# Variants of a Two-Helix Minibinder Against a PilZ Domain-Containing Protein

The target is the cyclic di-GMP receptor atypical PilZ domain-containing protein from Rhodanobacteraceae, possibly one domain of it.

Target sequence: MTASSWEEFDQRLSSEEHLHADSEPLAWPPSPELLQRLAERNANTLATLAALEERRADLGDDDNPLMQEMLRMDAKLTALVEIVNQLLAPAAALPPRRTLRFNAMGAVLPVALLPAGEGLLLRLRFDACRSLPLELAGRMVRTIDESRGFVEFAVQGDATSDAIERLVFRHHRRKVAEARQQLG

Starting binder sequence: MIEEFLELFRERLEPIIKQFLKSLKSQGVSPEKLEKAKELLEREAEEIIEEAKERLEEWERRRRRRRRRRRR

Every structure and every outcome described here is computed, not measured in an experiment.

1. The first edit to the working design, which is the starting binder, is Ser26→Gln. Ser26 lies on the binder's first helix and makes only marginal contact with the target's Arg41 and Asn44. Predicted affinity is essentially unchanged, so the working design keeps Ser26. The longer glutamine does reach further, lying against target Arg41 and hydrogen-bonding to target Asn44. Meanwhile, the binder's Arg12 loses its hydrogen bond to the backbone of target Arg55. Perhaps the gain and the loss roughly cancel.

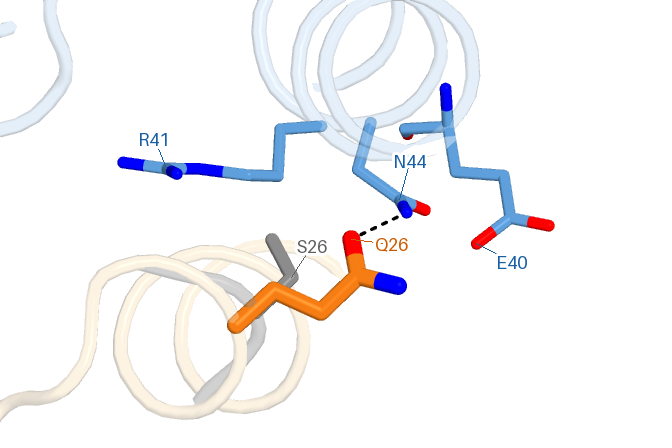
Close-up of Ser26→Gln, with the old side chain in gray, the new one in orange, and target residues Glu40, Arg41 and Asn44 in blue. In every panel, a dashed line is a polar contact in that particular model; only those that persist from model to model count as bonds in the text.

2. The next variant carries Phe20→His. Phe20, on the first helix, sits among the target's Thr48, Val81, Val84, Cys129 and Leu132, a mostly greasy group drawn from helices and a loop. The edit is predicted to impair binding, and the working design retains Phe20. The histidine is placed too uncertainly for its contacts to be read. Histidine is aromatic but smaller and more polar than phenylalanine, which probably suits these surroundings less well.

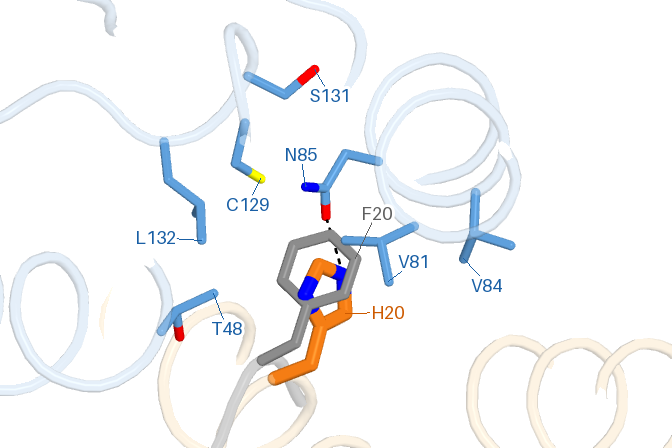
Close-up of Phe20→His, with target residues Thr48, Val81, Val84, Asn85, Cys129, Ser131 and Leu132.

3. Two edits come together here: Phe20→Val, in the same greasy site, and Ala52→His on the second helix, where the alanine touches target Met73. The double variant is expected to be a weaker binder, and neither edit is kept. Neither new side chain has a reliable modelled position. Valine is greasy but much smaller than phenylalanine, while histidine is bulkier and more polar than alanine. Either change could be at fault, and this variant cannot separate them.

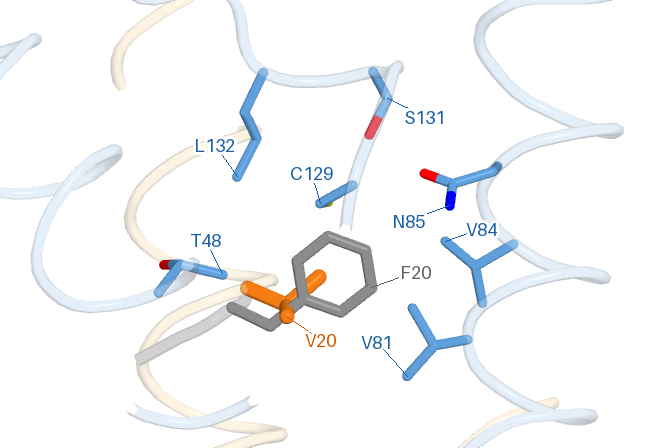
Close-up of Phe20→Val, with target residues Thr48, Val81, Val84, Asn85, Cys129, Ser131 and Leu132.

4. Leu40→His changes a second-helix residue that only grazes the target's Leu80, Ile83, Val84 and Leu87. Predicted binding is weaker, so Leu40 stays. The contacts of the new histidine cannot be read with confidence. All four target neighbors are greasy, so a likely reason is that a polar ring is a poorer match for them than leucine, even where contact is light.

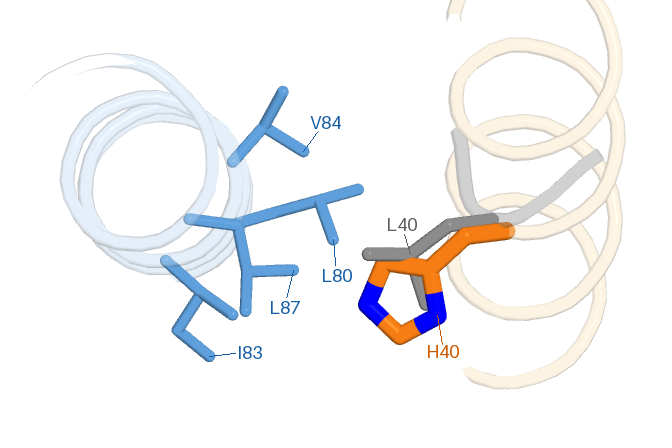
Close-up of Leu40→His, with target residues Leu80, Ile83, Val84 and Leu87.

5. One position along, the edit is Leu41→Ile. Leu41 rests against target Leu80 and Val84. Predicted affinity barely moves, and the working design keeps leucine. Isoleucine holds both contacts, and the binder's Phe5 and Ala52 each newly touch target Glu69. The two side chains are equally greasy and the same size, differing only in where they branch, which probably explains why the exchange is tolerated.

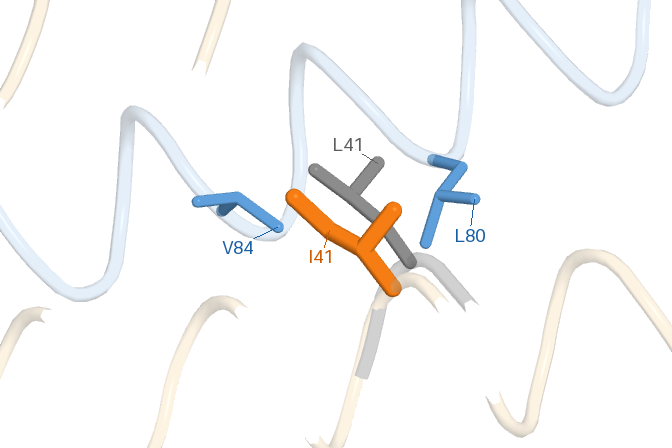
Close-up of Leu41→Ile, with target residues Leu80 and Val84.

6. Ser23→Thr returns to the first helix. Ser23 lies against target Asn44 and Leu132, and its side chain hydrogen-bonds to the backbone of Asn44 and to Thr48. The variant is predicted to bind less well, and Ser23 remains. The threonine has no dependable placement, so the fate of those hydrogen bonds is unknown. Threonine keeps the hydroxyl group but adds a methyl group, and that extra bulk may be crowded here.

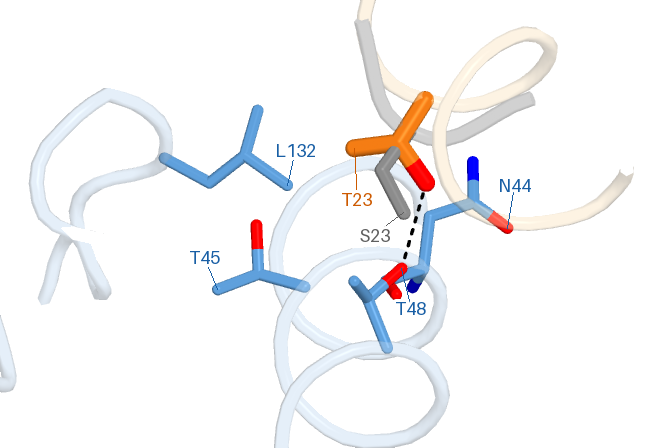
Close-up of Ser23→Thr, with target residues Asn44, Thr45, Thr48 and Leu132.

7. At the same position, Ser23→Ala removes the hydroxyl group altogether, and with it the serine's hydrogen bonds to the backbone of target Asn44 and to target Thr48. The edit is predicted to improve binding, and Ala23 enters the working design. The alanine still touches target Asn44 and Leu132. Elsewhere, the binder's Gln19 gains a hydrogen bond to target Thr48 and Phe5 reaches target Glu69, while Ile16 loses target Ala51. A plausible reading is that a small, nonpolar side chain suits this tight spot, with Gln19 making up for part of the lost polar contact.

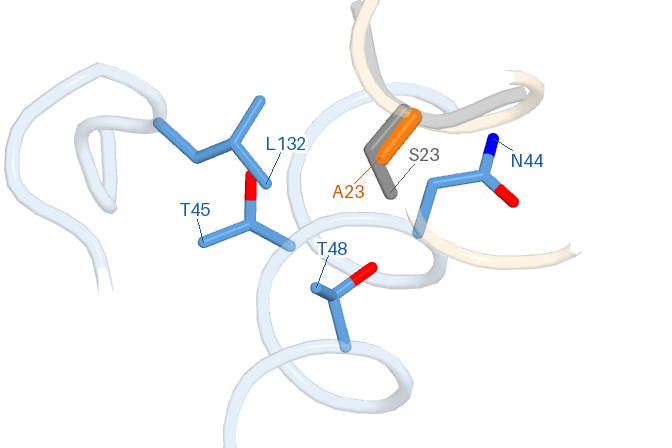
Close-up of Ser23→Ala, with target residues Asn44, Thr45, Thr48 and Leu132.

8. With Ala23 in place, Phe20→Gln tests a polar chain where phenylalanine touches target Thr48, Val81, Val84, Cys129 and Leu132. Predicted affinity falls sharply, and Phe20 is retained. Glutamine keeps only Val81 and adds a hydrogen bond to target Asn85. Nearby, Ala23 loses target Asn44, Leu24 loses target Leu132, and Gln27 loses target Pro133. One new hydrogen bond probably cannot repay so much lost greasy contact.

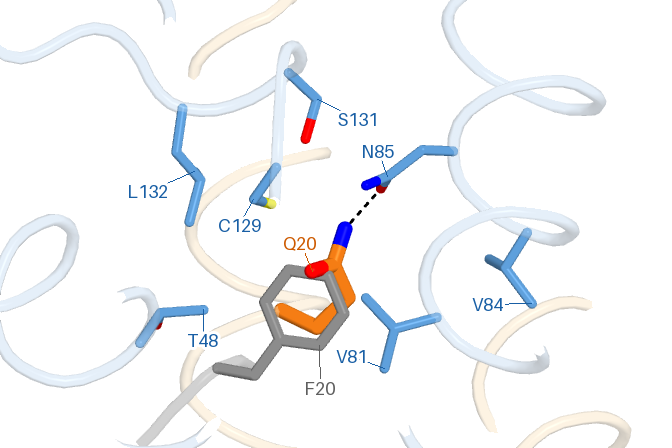
Close-up of Phe20→Gln, with target residues Thr48, Val81, Val84, Asn85, Cys129, Ser131 and Leu132.

9. Ala52→Leu enlarges the second-helix residue that touches target Met73. This variant is expected to be a weaker binder, so the alanine stays. Leucine keeps Met73 and adds target Glu69, yet the binder's Phe5 gives up its own contact with Glu69. The added bulk may be displacing Phe5, though the contacts alone do not settle the matter.

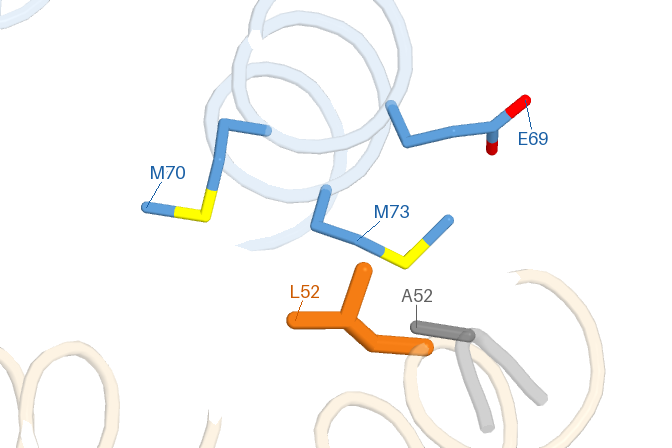
Close-up of Ala52→Leu, with target residues Glu69, Met70 and Met73.

10. Phe20→Leu keeps a greasy side chain at position 20 but gives up the aromatic ring that meets target Thr48, Val81, Val84, Cys129 and Leu132. The edit is expected to reduce affinity, and Phe20 is kept again. Of the five target contacts, leucine holds only Thr48. The binder's Gln19 also loses a hydrogen bond to target Asn44, and scattered new contacts appear along the helices. Leucine is probably too small to fill the space that phenylalanine occupies.

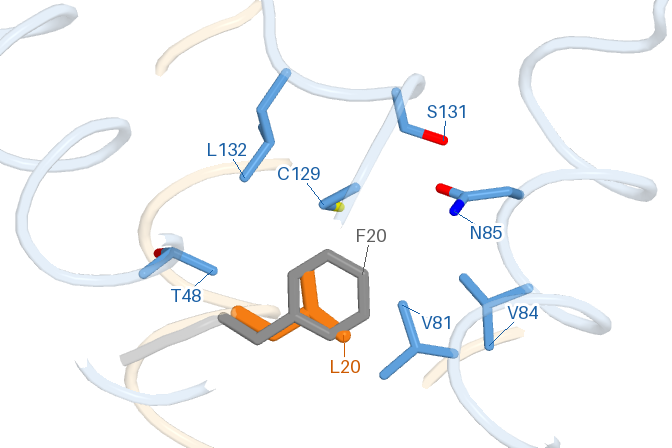
Close-up of Phe20→Leu, with target residues Thr48, Val81, Val84, Asn85, Cys129, Ser131 and Leu132.

11. This variant combines Ala23→Leu with Ile48→Thr. Ala23 touches target Asn44 and Leu132; Ile48, on the second helix, lies against target Met73 and Lys76. Predicted binding is much weaker, and both edits are dropped. Neither new side chain is positioned reliably. The first edit adds bulk at a confined position and the second trades a greasy side chain for a smaller, more polar one, so either or both may contribute.

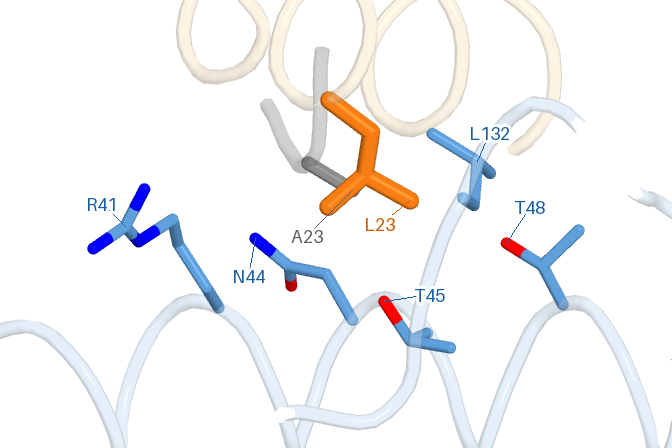
Close-up of Ala23→Leu, with target residues Arg41, Asn44, Thr45, Thr48 and Leu132.

12. Leu24→Met alters a first-helix residue that contacts target Leu88 and Leu132. The change is predicted to impair binding severely, and Leu24 stays. Methionine nonetheless keeps both contacts. The losses lie elsewhere: Ile16 leaves target Leu77, Gln19 no longer hydrogen-bonds to target Thr48, and Gln27 leaves target Pro133. Methionine is more flexible than leucine, which may cost something, but the contacts do not account for so large a drop.

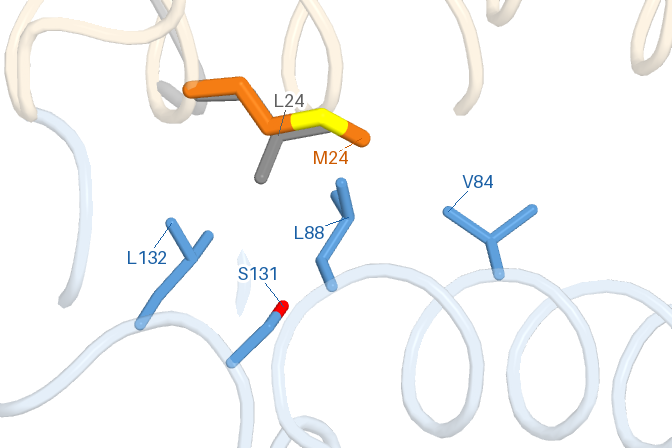
Close-up of Leu24→Met, with target residues Val84, Leu88, Ser131 and Leu132.

13. Two first-helix edits arrive together: Phe5→Ile and Gln27→Leu. Phe5 touches target Leu66, Glu69, Met70 and Met73, and Gln27 touches target Pro133. The pair is predicted to weaken binding, and neither edit is adopted. Ile5 keeps only Leu66, whereas Leu27 holds Pro133 and adds Leu132. The smaller side chain at position 5 is a reasonable suspect, but the two effects are not isolated.

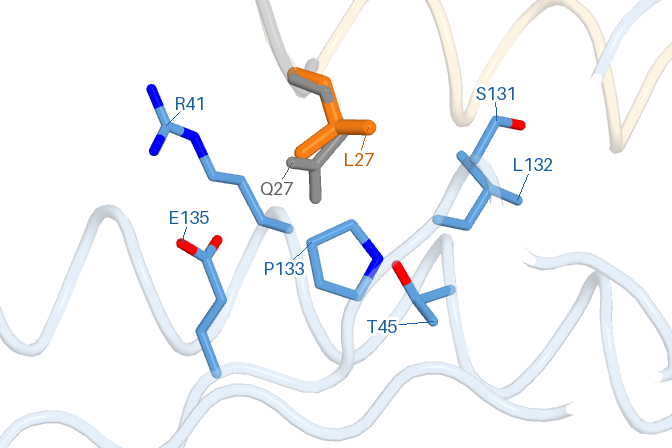
Close-up of Gln27→Leu, with target residues Arg41, Thr45, Ser131, Leu132, Pro133 and Glu135.

14. Phe20→Arg places a long, charged side chain where phenylalanine meets target Thr48, Val81, Val84, Cys129 and Leu132. Predicted affinity drops by a large margin, and the working design holds on to Phe20. No trustworthy position emerges for the arginine. Burying a positive charge among mainly greasy residues is usually costly, which is the likely reason.

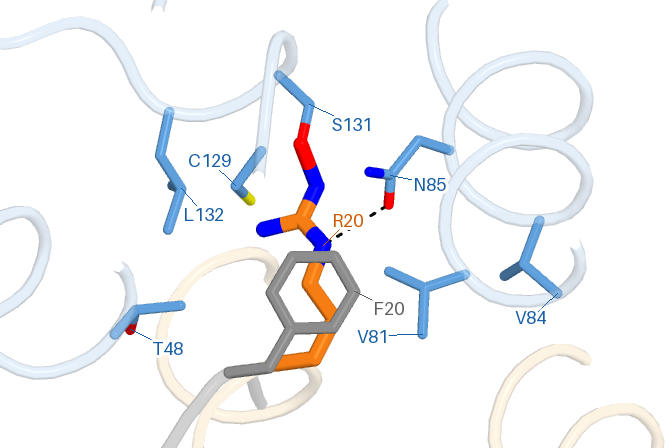
Close-up of Phe20→Arg, with target residues Thr48, Val81, Val84, Asn85, Cys129, Ser131 and Leu132.

15. Gln27→Ala shortens the side chain that touches target Pro133. The variant is expected to be a stronger binder, and Ala27 joins Ala23 in the working design. Alanine itself makes only slight contact, with target Arg41 and Leu132. Farther along the first helix, Phe9 gains target Glu69, and Arg12 and Leu13 gain target Met73; in exchange, Phe5 loses Glu69 and Met70, and Ala52 loses Met73. Removing a long polar side chain from beside a greasy proline may help, but these mixed shifts do not prove it.

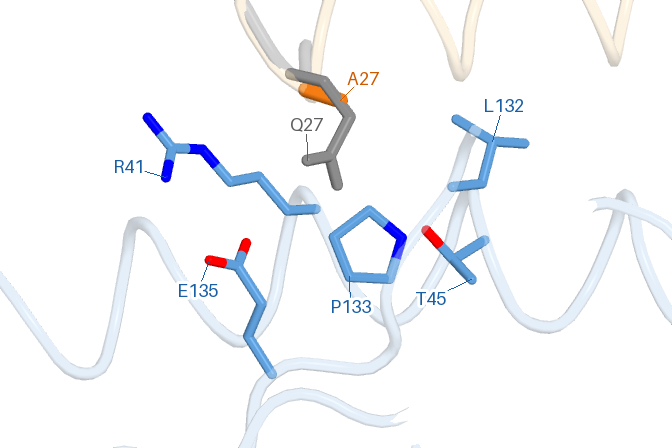
Close-up of Gln27→Ala, with target residues Arg41, Thr45, Leu132, Pro133 and Glu135.

16. Phe9→Gln is paired with Ala45→Gly. Phe9, on the first helix, touches target Glu69, Met70 and Met73; Ala45, on the second, merely brushes target Leu80. Predicted binding is much stronger, and both edits are carried forward. Gln9 keeps only Met73, and Gly45 still just brushes Leu80. The binder's Phe5 now touches Glu69, Met70 and Met73, while Arg12 loses Met73 and Leu13 loses Leu77. Phe5 may be taking over the ground that Phe9 leaves, but the credit cannot be divided between the two edits.

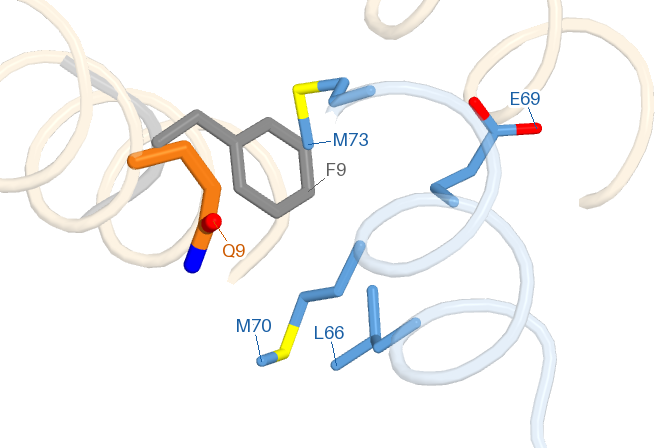
Close-up of Phe9→Gln, with target residues Leu66, Glu69, Met70 and Met73.

The working design now stands as the best of the series, and its predicted affinity is far above that of the starting binder. It differs by four edits: Phe9→Gln, Ser23→Ala, Gln27→Ala and Ala45→Gly.

Final binder sequence: MIEEFLELQRERLEPIIKQFLKALKSAGVSPEKLEKAKELLEREGEEIIEEAKERLEEWERRRRRRRRRRRR

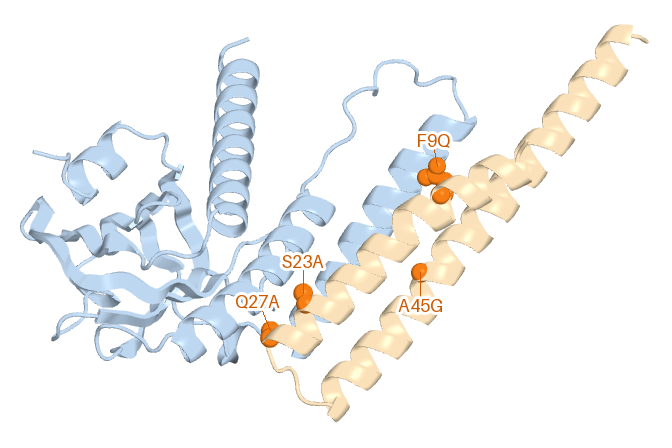
The whole final complex, with the target in pale blue, the binder in pale orange, and the side chains that differ from the starting binder shown as orange spheres.

**What this target wants from a binder**

The predictions favor a greasy core with small side chains beside it. Position 20 carries the clearest lesson: phenylalanine fills a site lined by target Thr48, Val81, Val84, Cys129 and Leu132, and histidine, glutamine, leucine and arginine are each predicted to be worse. Valine also fares worse, though only alongside another edit. The site appears to want both greasiness and aromatic bulk.

Position 23, near target Asn44 and Leu132, favors alanine over serine, and serine over threonine; leucine fails there only in a pair. Position 27 favors alanine over glutamine, with leucine again untested alone. Position 52 favors alanine over leucine. At these places, bulk is best avoided.

Leucine is favored at position 24 over methionine and at position 40 over histidine, while position 41 accepts leucine or isoleucine against target Leu80 and Val84. Position 26 tolerates serine or glutamine. Phenylalanine at position 5, against target Leu66, Glu69, Met70 and Met73, looks valuable, but its replacement was never tried alone. Glutamine at position 9 and glycine at position 45 are favored as a pair, with their separate effects unknown.

The final model also shows charge pairs, from the binder's Arg12 to target Asp74, Glu51 to Lys76 and Arg55 to Glu69. No edit tests them, so keeping them is a sensible precaution, not a demonstrated need.